# Designing an antibody against an FtsK gamma domain

The target is an FtsK gamma domain-containing protein from the Telluria group of bacteria, and the sequence may cover just one domain of it.

Target sequence: MNSDEAGIPSDAVGQNTFSDALLAQAMSFVRLLEHAEGGLISSPETVLQIRFGFSLARSLALAKRLERLGCWSIYIDKDGLRQAQVLCP

Starting antibody Fv: VH: QVQLQQSGAEVKKPGESLKISCEASGYSFTSYWMGWVRQMPGKGLEWMGIIYPRDSDTRYSPPFQGQVTITADRSITTAYLEWSSLKASDTAMYYCARAINILTTIQFEPWGQGTLVTVSS VL: DIQMTQSPDSLAVSLGERATINCESSQTIYHSILEIDGLAWYQQKPGQPPKLLISWVRNLASGVPDRFSGSGSGTSFTLTISSLQAEDVAVYYCQQGSIKGTTFGQGTRLEIK

Here is the predicted structure of the unmutated complex.
Amino acid sequence: MNSDEAGIPSDAVGQNTFSDALLAQAMSFVRLLEHAEGGLISSPETVLQIRFGFSLARSLALAKRLERLGCWSIYIDKDGLRQAQVLCP
Amino acid sequence: QVQLQQSGAEVKKPGESLKISCEASGYSFTSYWMGWVRQMPGKGLEWMGIIYPRDSDTRYSPPFQGQVTITADRSITTAYLEWSSLKASDTAMYYCARAINILTTIQFEPWGQGTLVTVSS
Amino acid sequence: DIQMTQSPDSLAVSLGERATINCESSQTIYHSILEIDGLAWYQQKPGQPPKLLISWVRNLASGVPDRFSGSGSGTSFTLTISSLQAEDVAVYYCQQGSIKGTTFGQGTRLEIK
Repeated sequence: MNSDEAGIPSDAVGQNTFSDALLAQAMSFVRLLEHAEGGLISSPETVLQIRFGFSLARSLALAKRLERLGCWSIYIDKDGLRQAQVLCP
Repeated sequence: QVQLQQSGAEVKKPGESLKISCEASGYSFTSYWMGWVRQMPGKGLEWMGIIYPRDSDTRYSPPFQGQVTITADRSITTAYLEWSSLKASDTAMYYCARAINILTTIQFEPWGQGTLVTVSS
Repeated sequence: DIQMTQSPDSLAVSLGERATINCESSQTIYHSILEIDGLAWYQQKPGQPPKLLISWVRNLASGVPDRFSGSGSGTSFTLTISSLQAEDVAVYYCQQGSIKGTTFGQGTRLEIK
């Protein structure tokens, strides 16, 4: 639990709290993924989990936080797989 | 619920052809690579090659290039490994395994139960 | 081709004790975008197909007990079983996962002492 993560407000002690530094790293990572893979990233929670070493639950939370920040848009494709369409902020 | 079901054991003679199968269920067959791995008696694991069933993009480990053919039939979610002319040295256990590809790095999960191929005169 | 060399070839460990298996790659297997090495571990129990145990150096596959752990970087990697159980008797394989030419280590046989 980390209540002083880069000034993130609200409940402050939850496992889904992400510092400004981590969010910046994650957004930079999404740009690298876009460069390497194009604008559509398969299994966004999995690549976040691998890159940052988080639990699946925390990786899903980060993926959703990046969506709220406008970094990408997540949807379920016809095969039942999560896809993230990268948006250019 | 993801399952890979392989065809049964084979006893063959040198020079005969053979095609063994791996039927996939419980997942989107065309969304993942499928690999074949050889294990000779008492030996370790050797990657033979992989196929992407959506477009049949097929890649072979160099020792197996030209020695076997890997194919897939999307309509019955089945991958195949085929020899046109078996050798006694082809005696081994053969596994199919789903290849999880993340940014050009693969791991295998799950594996089929294996097909024992015995080639002897 | 990237060669994967395991050590030891076999080991015997008493129940409840720590087992350590090493794997060395002939060159780096680091994925620059993911910032982690593309290294996996497999367990093959007698008469069974292999099973994915650990992916990406340290990520336990679904259903794998937490007594298993992985570590390493560069070219040197380690699989650790913190408290050996009878059901852990198996051959263990490391694997570097390049789609251009994935390779397995030769295997390490683990037995109860």

The site spans helical residues from Phe29 to Phe52, loop residues Gly53, Lys78 and Asp79, and strand residue Leu81. Antibody residues are marked VH or VL and numbered sequentially along each chain. Every structure and outcome here comes from computation, not from an assay. Each design is compared with the baseline, the best design up to that point.

## 1. VL I33W and E35W

In CDR-L1, VL Ile33 rests against target Phe29, and VL Glu35 forms a salt bridge with target Arg51. What happens when both become tryptophan?

The design is predicted to bind far worse, and no reliable pose emerges. Losing the charge pair could be costly, as could crowding the loop with two large rings.

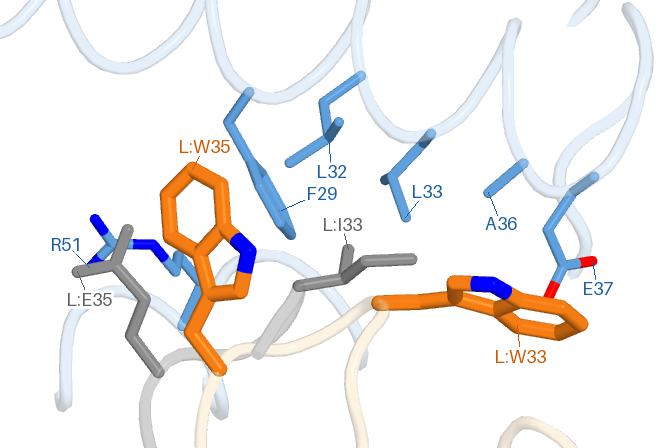
VL I33W and E35W near target Phe29 and Arg51, with old side chains gray, new ones orange and target residues blue. Each close-up shows one of several predicted models, with close polar atoms joined by dashes; the description keeps to bonds found in a majority of the models.

## 2. VH S31L and VL L34I

VH Ser31 in CDR-H1 grazes target Asp79 and Leu81, while VL Leu34 nestles against target Phe29, Val47 and Ile50. How do these substitutions fare?

The calculation strongly disfavors them and leaves the pose uncertain. Leucine may be a poor neighbor for the acid, or isoleucine's earlier branch may misfit the hydrophobic patch.

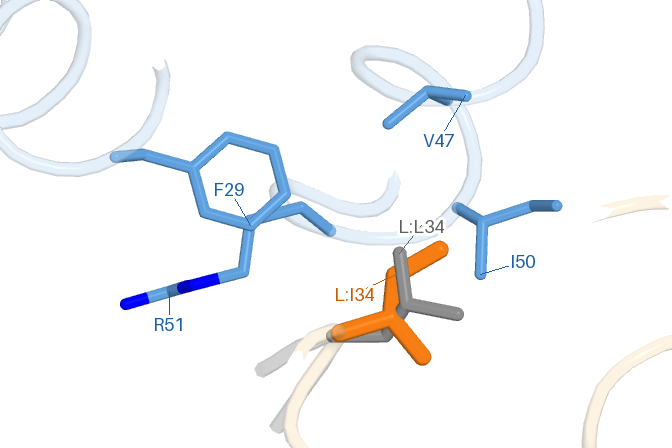
VL L34I with target Phe29, Val47, Ile50 and Arg51.

## 3. VH S28R and S31A, VL L34G

VH Ser28 lies against target Asp79, with VH Ser31 nearby and VL Leu34 on the hydrophobic patch. What follows from changing all three?

A large predicted loss follows, with no dependable pose. Arginine could in principle pair with Asp79, but both serine hydroxyls disappear, and glycine probably leaves the patch uncovered.

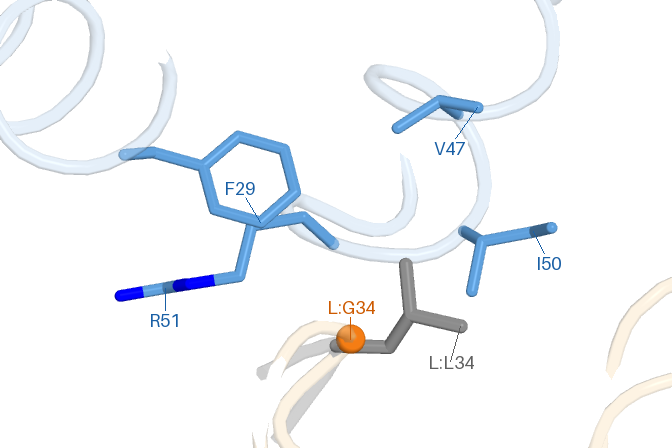
VL L34G with target Phe29, Val47, Ile50 and Arg51.

## 4. VL L34I and I36L

VL Leu34 and Ile36 both reach target Ile50, the latter only lightly. Does exchanging these isomers matter?

The swap is predicted to diminish binding sharply, and the antibody finds no clear placement. Size and hydrophobicity are unchanged, which suggests that side-chain shape matters in this loop.

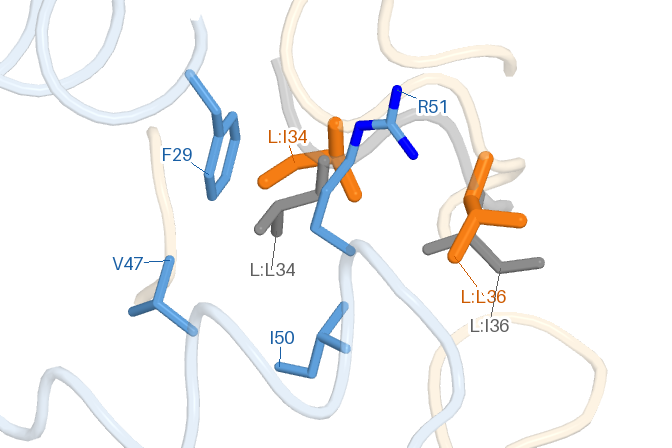
VL L34I and I36L near target Phe29, Val47 and Ile50.

## 5. VH I102E, VL R58Y and N59K

VH Ile102 in CDR-H3 presses on target Ile50. In CDR-L2, VL Arg58 skims target Ile50, Phe52 and Gly53, and VL Asn59 skims Gln49 and Ile50. What does rearranging the charges here do?

Predicted binding is far worse, and the pose is unresolved. Placing two new charges beside nonpolar Ile50 may cost hydration that nothing repays.

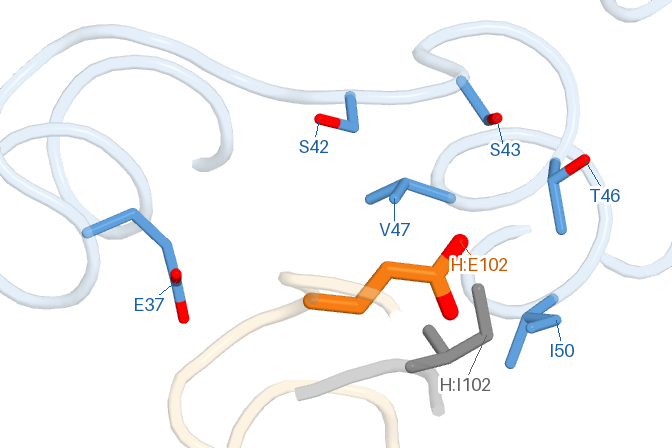
VH I102E near target Thr46, Val47 and Ile50.

## 6. VH S28D and VL W56Y

VH Ser28 meets target Asp79, and VL Trp56 in CDR-L2 covers target Ile50. How do an acid and a smaller ring compare?

They are heavily disfavored by the calculation, which yields no trustworthy pose. Aspartate could repel Asp79, and tyrosine may cover Ile50 less fully.

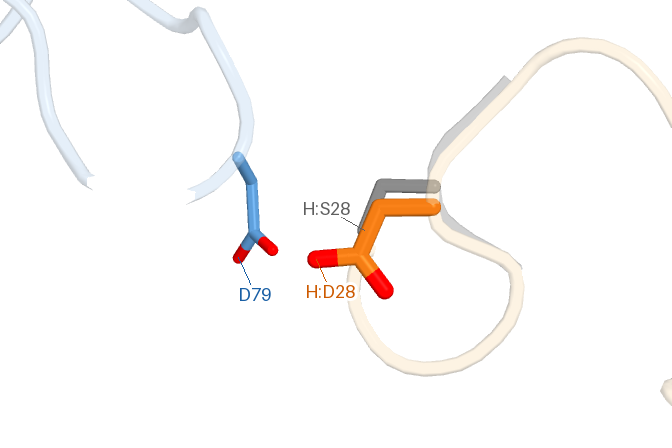
VH S28D beside target Asp79, with the variant laid onto the earlier design's pose.

## 7. VH I102E, VL W56L and R58F

VH Ile102 and VL Trp56 both lean on target Ile50, which VL Arg58 just reaches. What comes of replacing them together?

The result is a steep predicted loss without a settled pose. One hydrophobic partner of Ile50 becomes charged and another shrinks, plausibly loosening the packing.

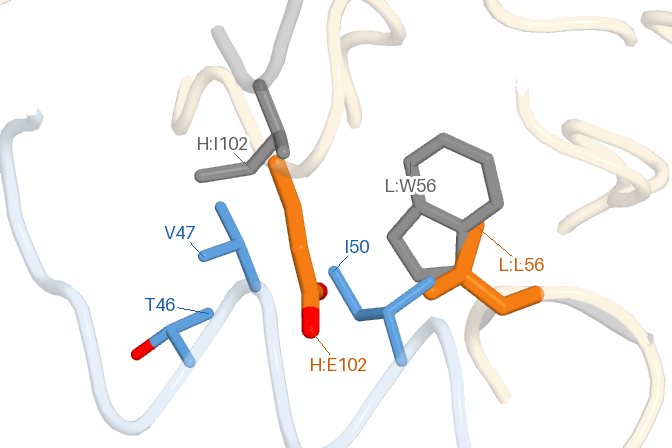
VH I102E and VL W56L near target Thr46, Val47 and Ile50, overlaid on the earlier design's pose.

## 8. VH I100L and VL I99R

Neither VH Ile100 in CDR-H3 nor VL Ile99 in CDR-L3 keeps steady contact with the target. Do substitutions there have an effect?

The design is predicted to bind much worse, and its placement is uncertain. The contacts do not explain this.

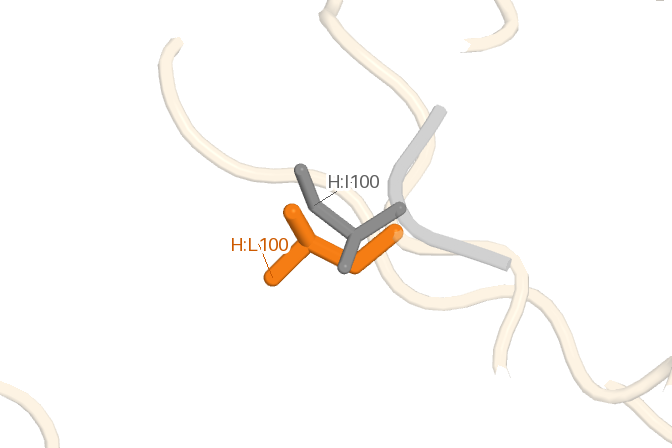
VH I100L, with no target residue close enough to be drawn.

## 9. VH T104R and VL I33V

VH Thr104 in CDR-H3 has no lasting target contact, and VL Ile33 rests on target Phe29. What do a long base and a shorter hydrophobic residue bring?

They are predicted to boost binding greatly, and both enter the baseline. VH Arg104 forms a salt bridge with target Glu37, while VL Val33 sits against target Leu32. The charge pair, a better fit or both could account for the gain.

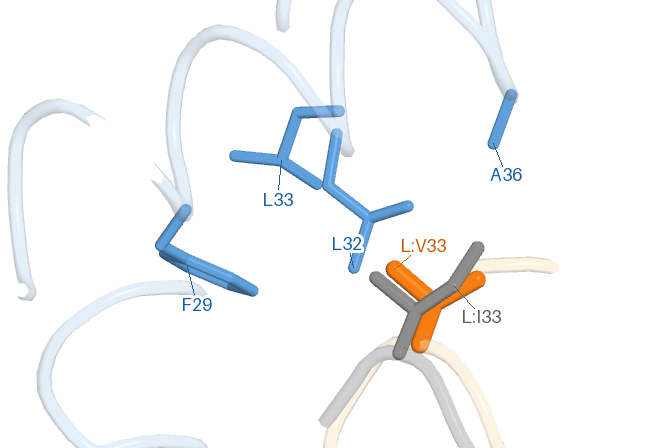
VL I33V with target Phe29, Leu32, Leu33 and Ala36.

## 10. VL L34I and W56I

VL Leu34 now touches target Phe29 and Ile50, and VL Trp56 still covers Ile50. How does isoleucine serve at both positions?

Predicted binding falls a long way, with no credible pose. Every design carrying L34I has fared badly, hinting at a preference for leucine's shape, though the substitution never appears alone.

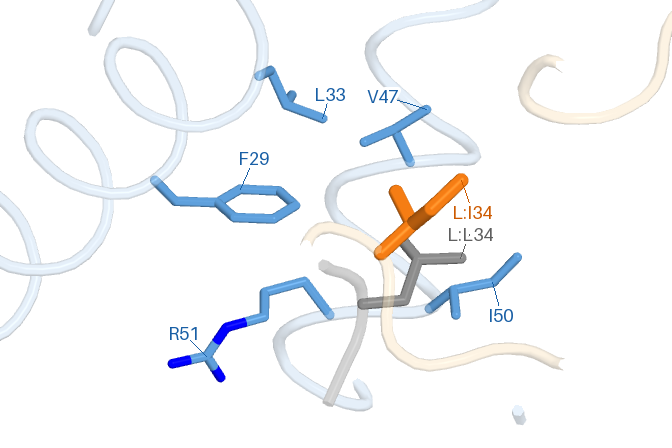
VL L34I with target Phe29, Leu33, Val47 and Ile50.

## 11. VH Y32H, I102L and L103F

VH Tyr32 brushes target Leu81, VH Ile102 contacts target Thr46 and Ile50, and VH Leu103 lies along target Glu37. What happens when all three are reshaped?

The calculation disfavors this by a wide margin. VH Phe103 reaches target Leu33, Glu37 and Val47, but VH Leu102 only grazes Val47 and Ile50, and VH His32 has no steady contact. VH Arg54 also loses its salt bridge with target Asp79. The ring's added reach apparently cannot offset weaker contacts elsewhere.

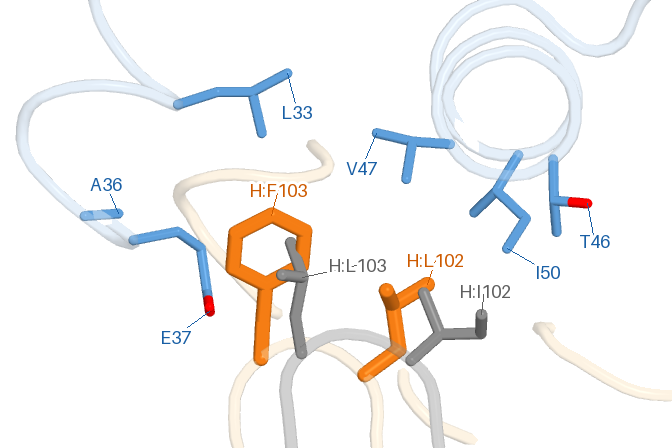
VH L103F and I102L near target Leu33, Glu37, Val47 and Ile50.

## 12. VL R58M and N59F

VL Arg58 lightly touches target Ile50 and Gly53, and VL Asn59 lightly touches Gln49 and Ile50. What do two hydrophobic replacements do?

The design is predicted to bind far worse. VL Phe59 settles against target Gly53, VL Met58 makes no lasting contact, and the pose shifts. VH Ser28 loses a hydrogen bond to target Asp79, and VL Glu35 stops packing against target Arg51. The bulky ring may be displacing the antibody.

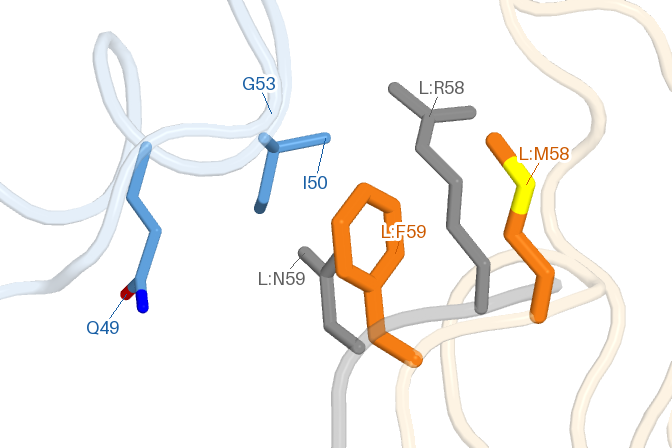
VL N59F and R58M with target Gln49, Ile50 and Gly53.

## 13. VL E35P and R58Y

VL Glu35 pairs with target Arg51, and VL Arg58 borders target Ile50 and Gly53. What is the effect of removing both charges?

It is a large predicted loss, and no firm pose is found. Proline cannot form the salt bridge and may distort CDR-L1, although the tyrosine could also contribute.

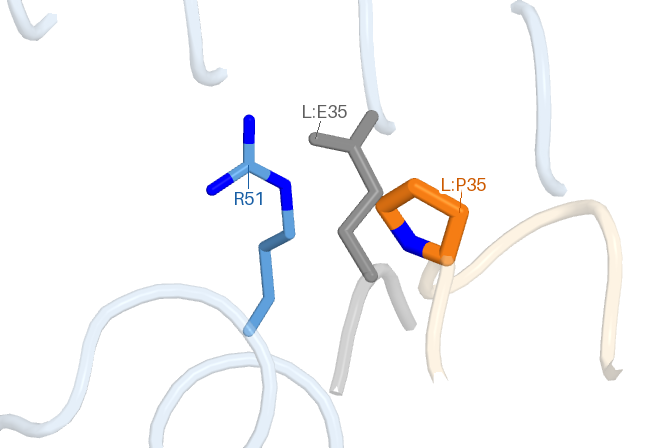
VL E35P beside target Arg51.

## 14. VH R54W and VL N59H

VH Arg54 in CDR-H2 bridges to target Asp79 but sits near the like charge of target Lys78. VL Asn59 skims target Gln49 and Ile50. How do aromatic rings fare here?

They are predicted to diminish binding greatly, leaving the pose in doubt. Tryptophan removes any repulsion from Lys78 but also the attraction to Asp79, and histidine may fit Ile50 poorly.

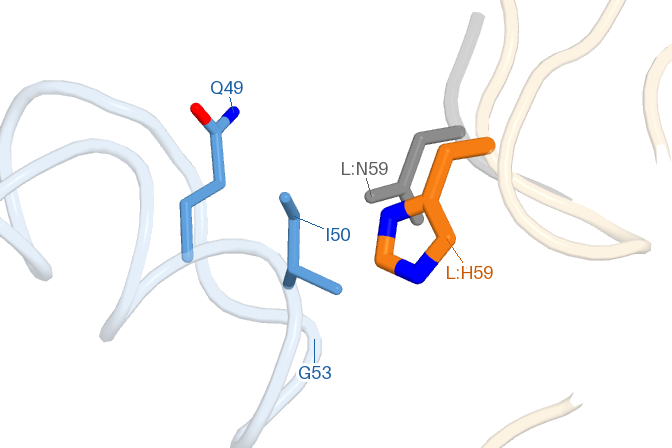
VL N59H with target Gln49, Ile50 and Gly53.

## 15. VH I100L and N101E, VL N59L

VH Ile100 and Asn101 make no steady target contact, while VL Asn59 just reaches target Gln49 and Ile50. What does this combination yield?

It yields a predicted gain, and all three substitutions join the baseline. VL Leu59 fits against target Gln49 and Ile50, and VH Ile102 gains contact with target Val47. Leucine plausibly suits this surface better than a charge or a ring. VH Leu100 and Glu101 stay off the target but may help indirectly.

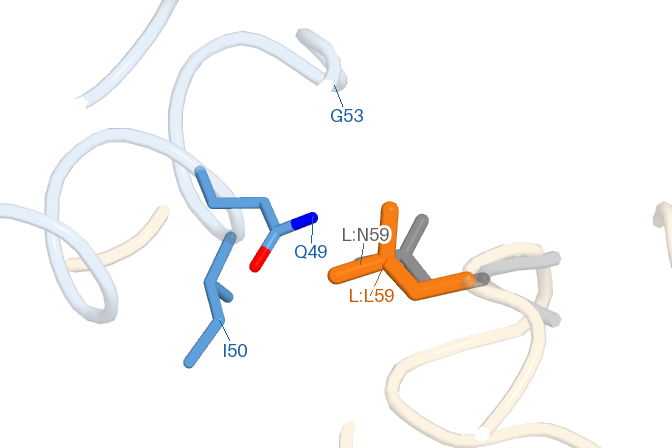
VL N59L with target Gln49, Ile50 and Gly53.

## 16. VH R54Y, I102R and L103I

VH Arg54 remains near target Lys78, now without its salt bridge. VH Ile102 contacts target Thr46, Val47 and Ile50, and VH Leu103 contacts Leu33 and Glu37. How does replacing them play out?

The design is predicted to bind worse. VH Arg102 pairs with target Glu37, hydrogen-bonds to the Ser42 backbone and keeps Val47, but leaves Thr46 and Ile50. VH Ile103 retains only Glu37, and VH Tyr54 has no steady partner. VL picks up contacts, yet VH Ser28 and Ser31 lose their hydrogen bonds to target Asp79. The losses seem to outweigh the new interactions.

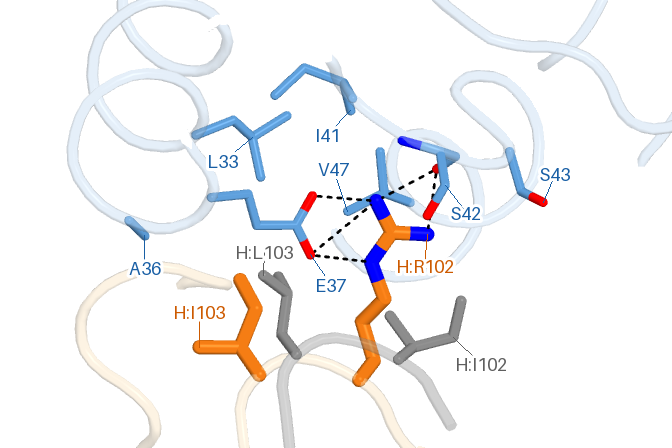
VH I102R and L103I near target Leu33, Glu37, Ser42 and Val47.

## 17. VH L103I and T105N, VL I99R

VH Leu103 touches target Leu33 and Glu37, while VH Thr105 and VL Ile99 have no steady contact. What do these substitutions change?

Predicted binding is about the same, so the baseline stands. VH Ile103 keeps only Glu37, and the other new residues stay off the target. VL contacts with target Ala36 and Gly53 appear, while some packing on Phe29, Leu32 and Val47 is lost. This apparently even trade suggests that L103I was not the main problem in design 16.

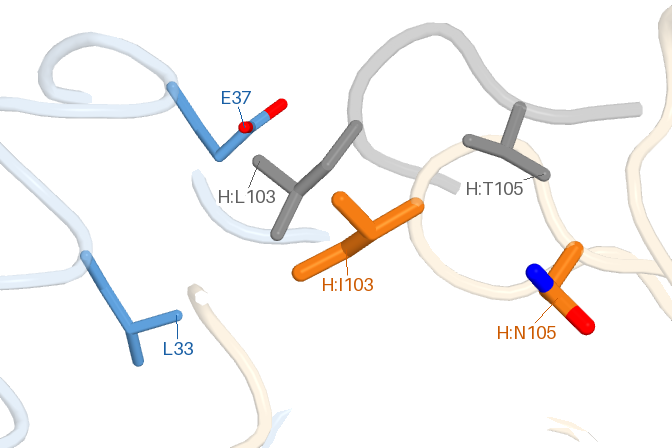
VH L103I and T105N with target Leu33 and Glu37.

## What this target wants

Design 15 is the best overall, carrying VH I100L, N101E and T104R with VL I33V and N59L. It is predicted to bind far better than the start, and its modelled interface is moderately confident.

Final sequence: VH: QVQLQQSGAEVKKPGESLKISCEASGYSFTSYWMGWVRQMPGKGLEWMGIIYPRDSDTRYSPPFQGQVTITADRSITTAYLEWSSLKASDTAMYYCARALEILRTIQFEPWGQGTLVTVSS VL: DIQMTQSPDSLAVSLGERATINCESSQTIYHSVLEIDGLAWYQQKPGQPPKLLISWVRLLASGVPDRFSGSGSGTSFTLTISSLQAEDVAVYYCQQGSIKGTTFGQGTRLEIK

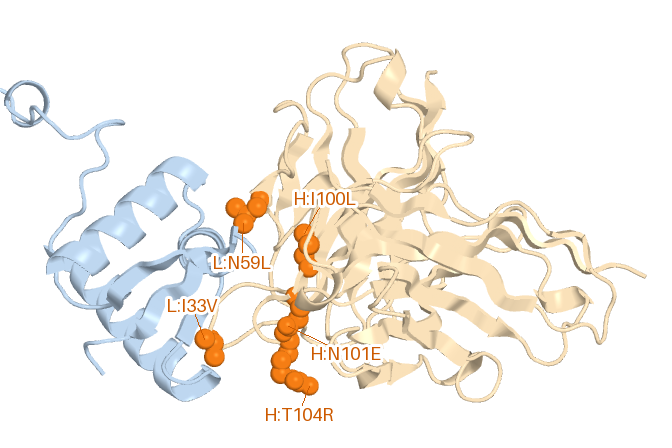
The final complex, with the target pale blue, the antibody pale orange and side chains that differ from the start as orange spheres.

The predictions favor hydrophobic packing around target Ile50, supplied by VH Ile102 and VL Leu34, Trp56 and Leu59. VL Val33 and VH Leu103 extend the coverage to target Leu32 and Leu33.

Polar partners complete the interface. VL Glu35 pairs with target Arg51, VH Ser28 and Ser31 hydrogen-bond to target Asp79, and VL Arg58 hydrogen-bonds to the Ile50 backbone. VH Arg104 arrives with the largest predicted gain, but its salt bridge to target Glu37 is not evident in the final model.

The predictions argue against a charge at VH 102, rings at VL 59, smaller side chains at VL 56, and replacing VL Leu34 or Glu35. Since substitutions always come in groups, each single-position preference remains an inference.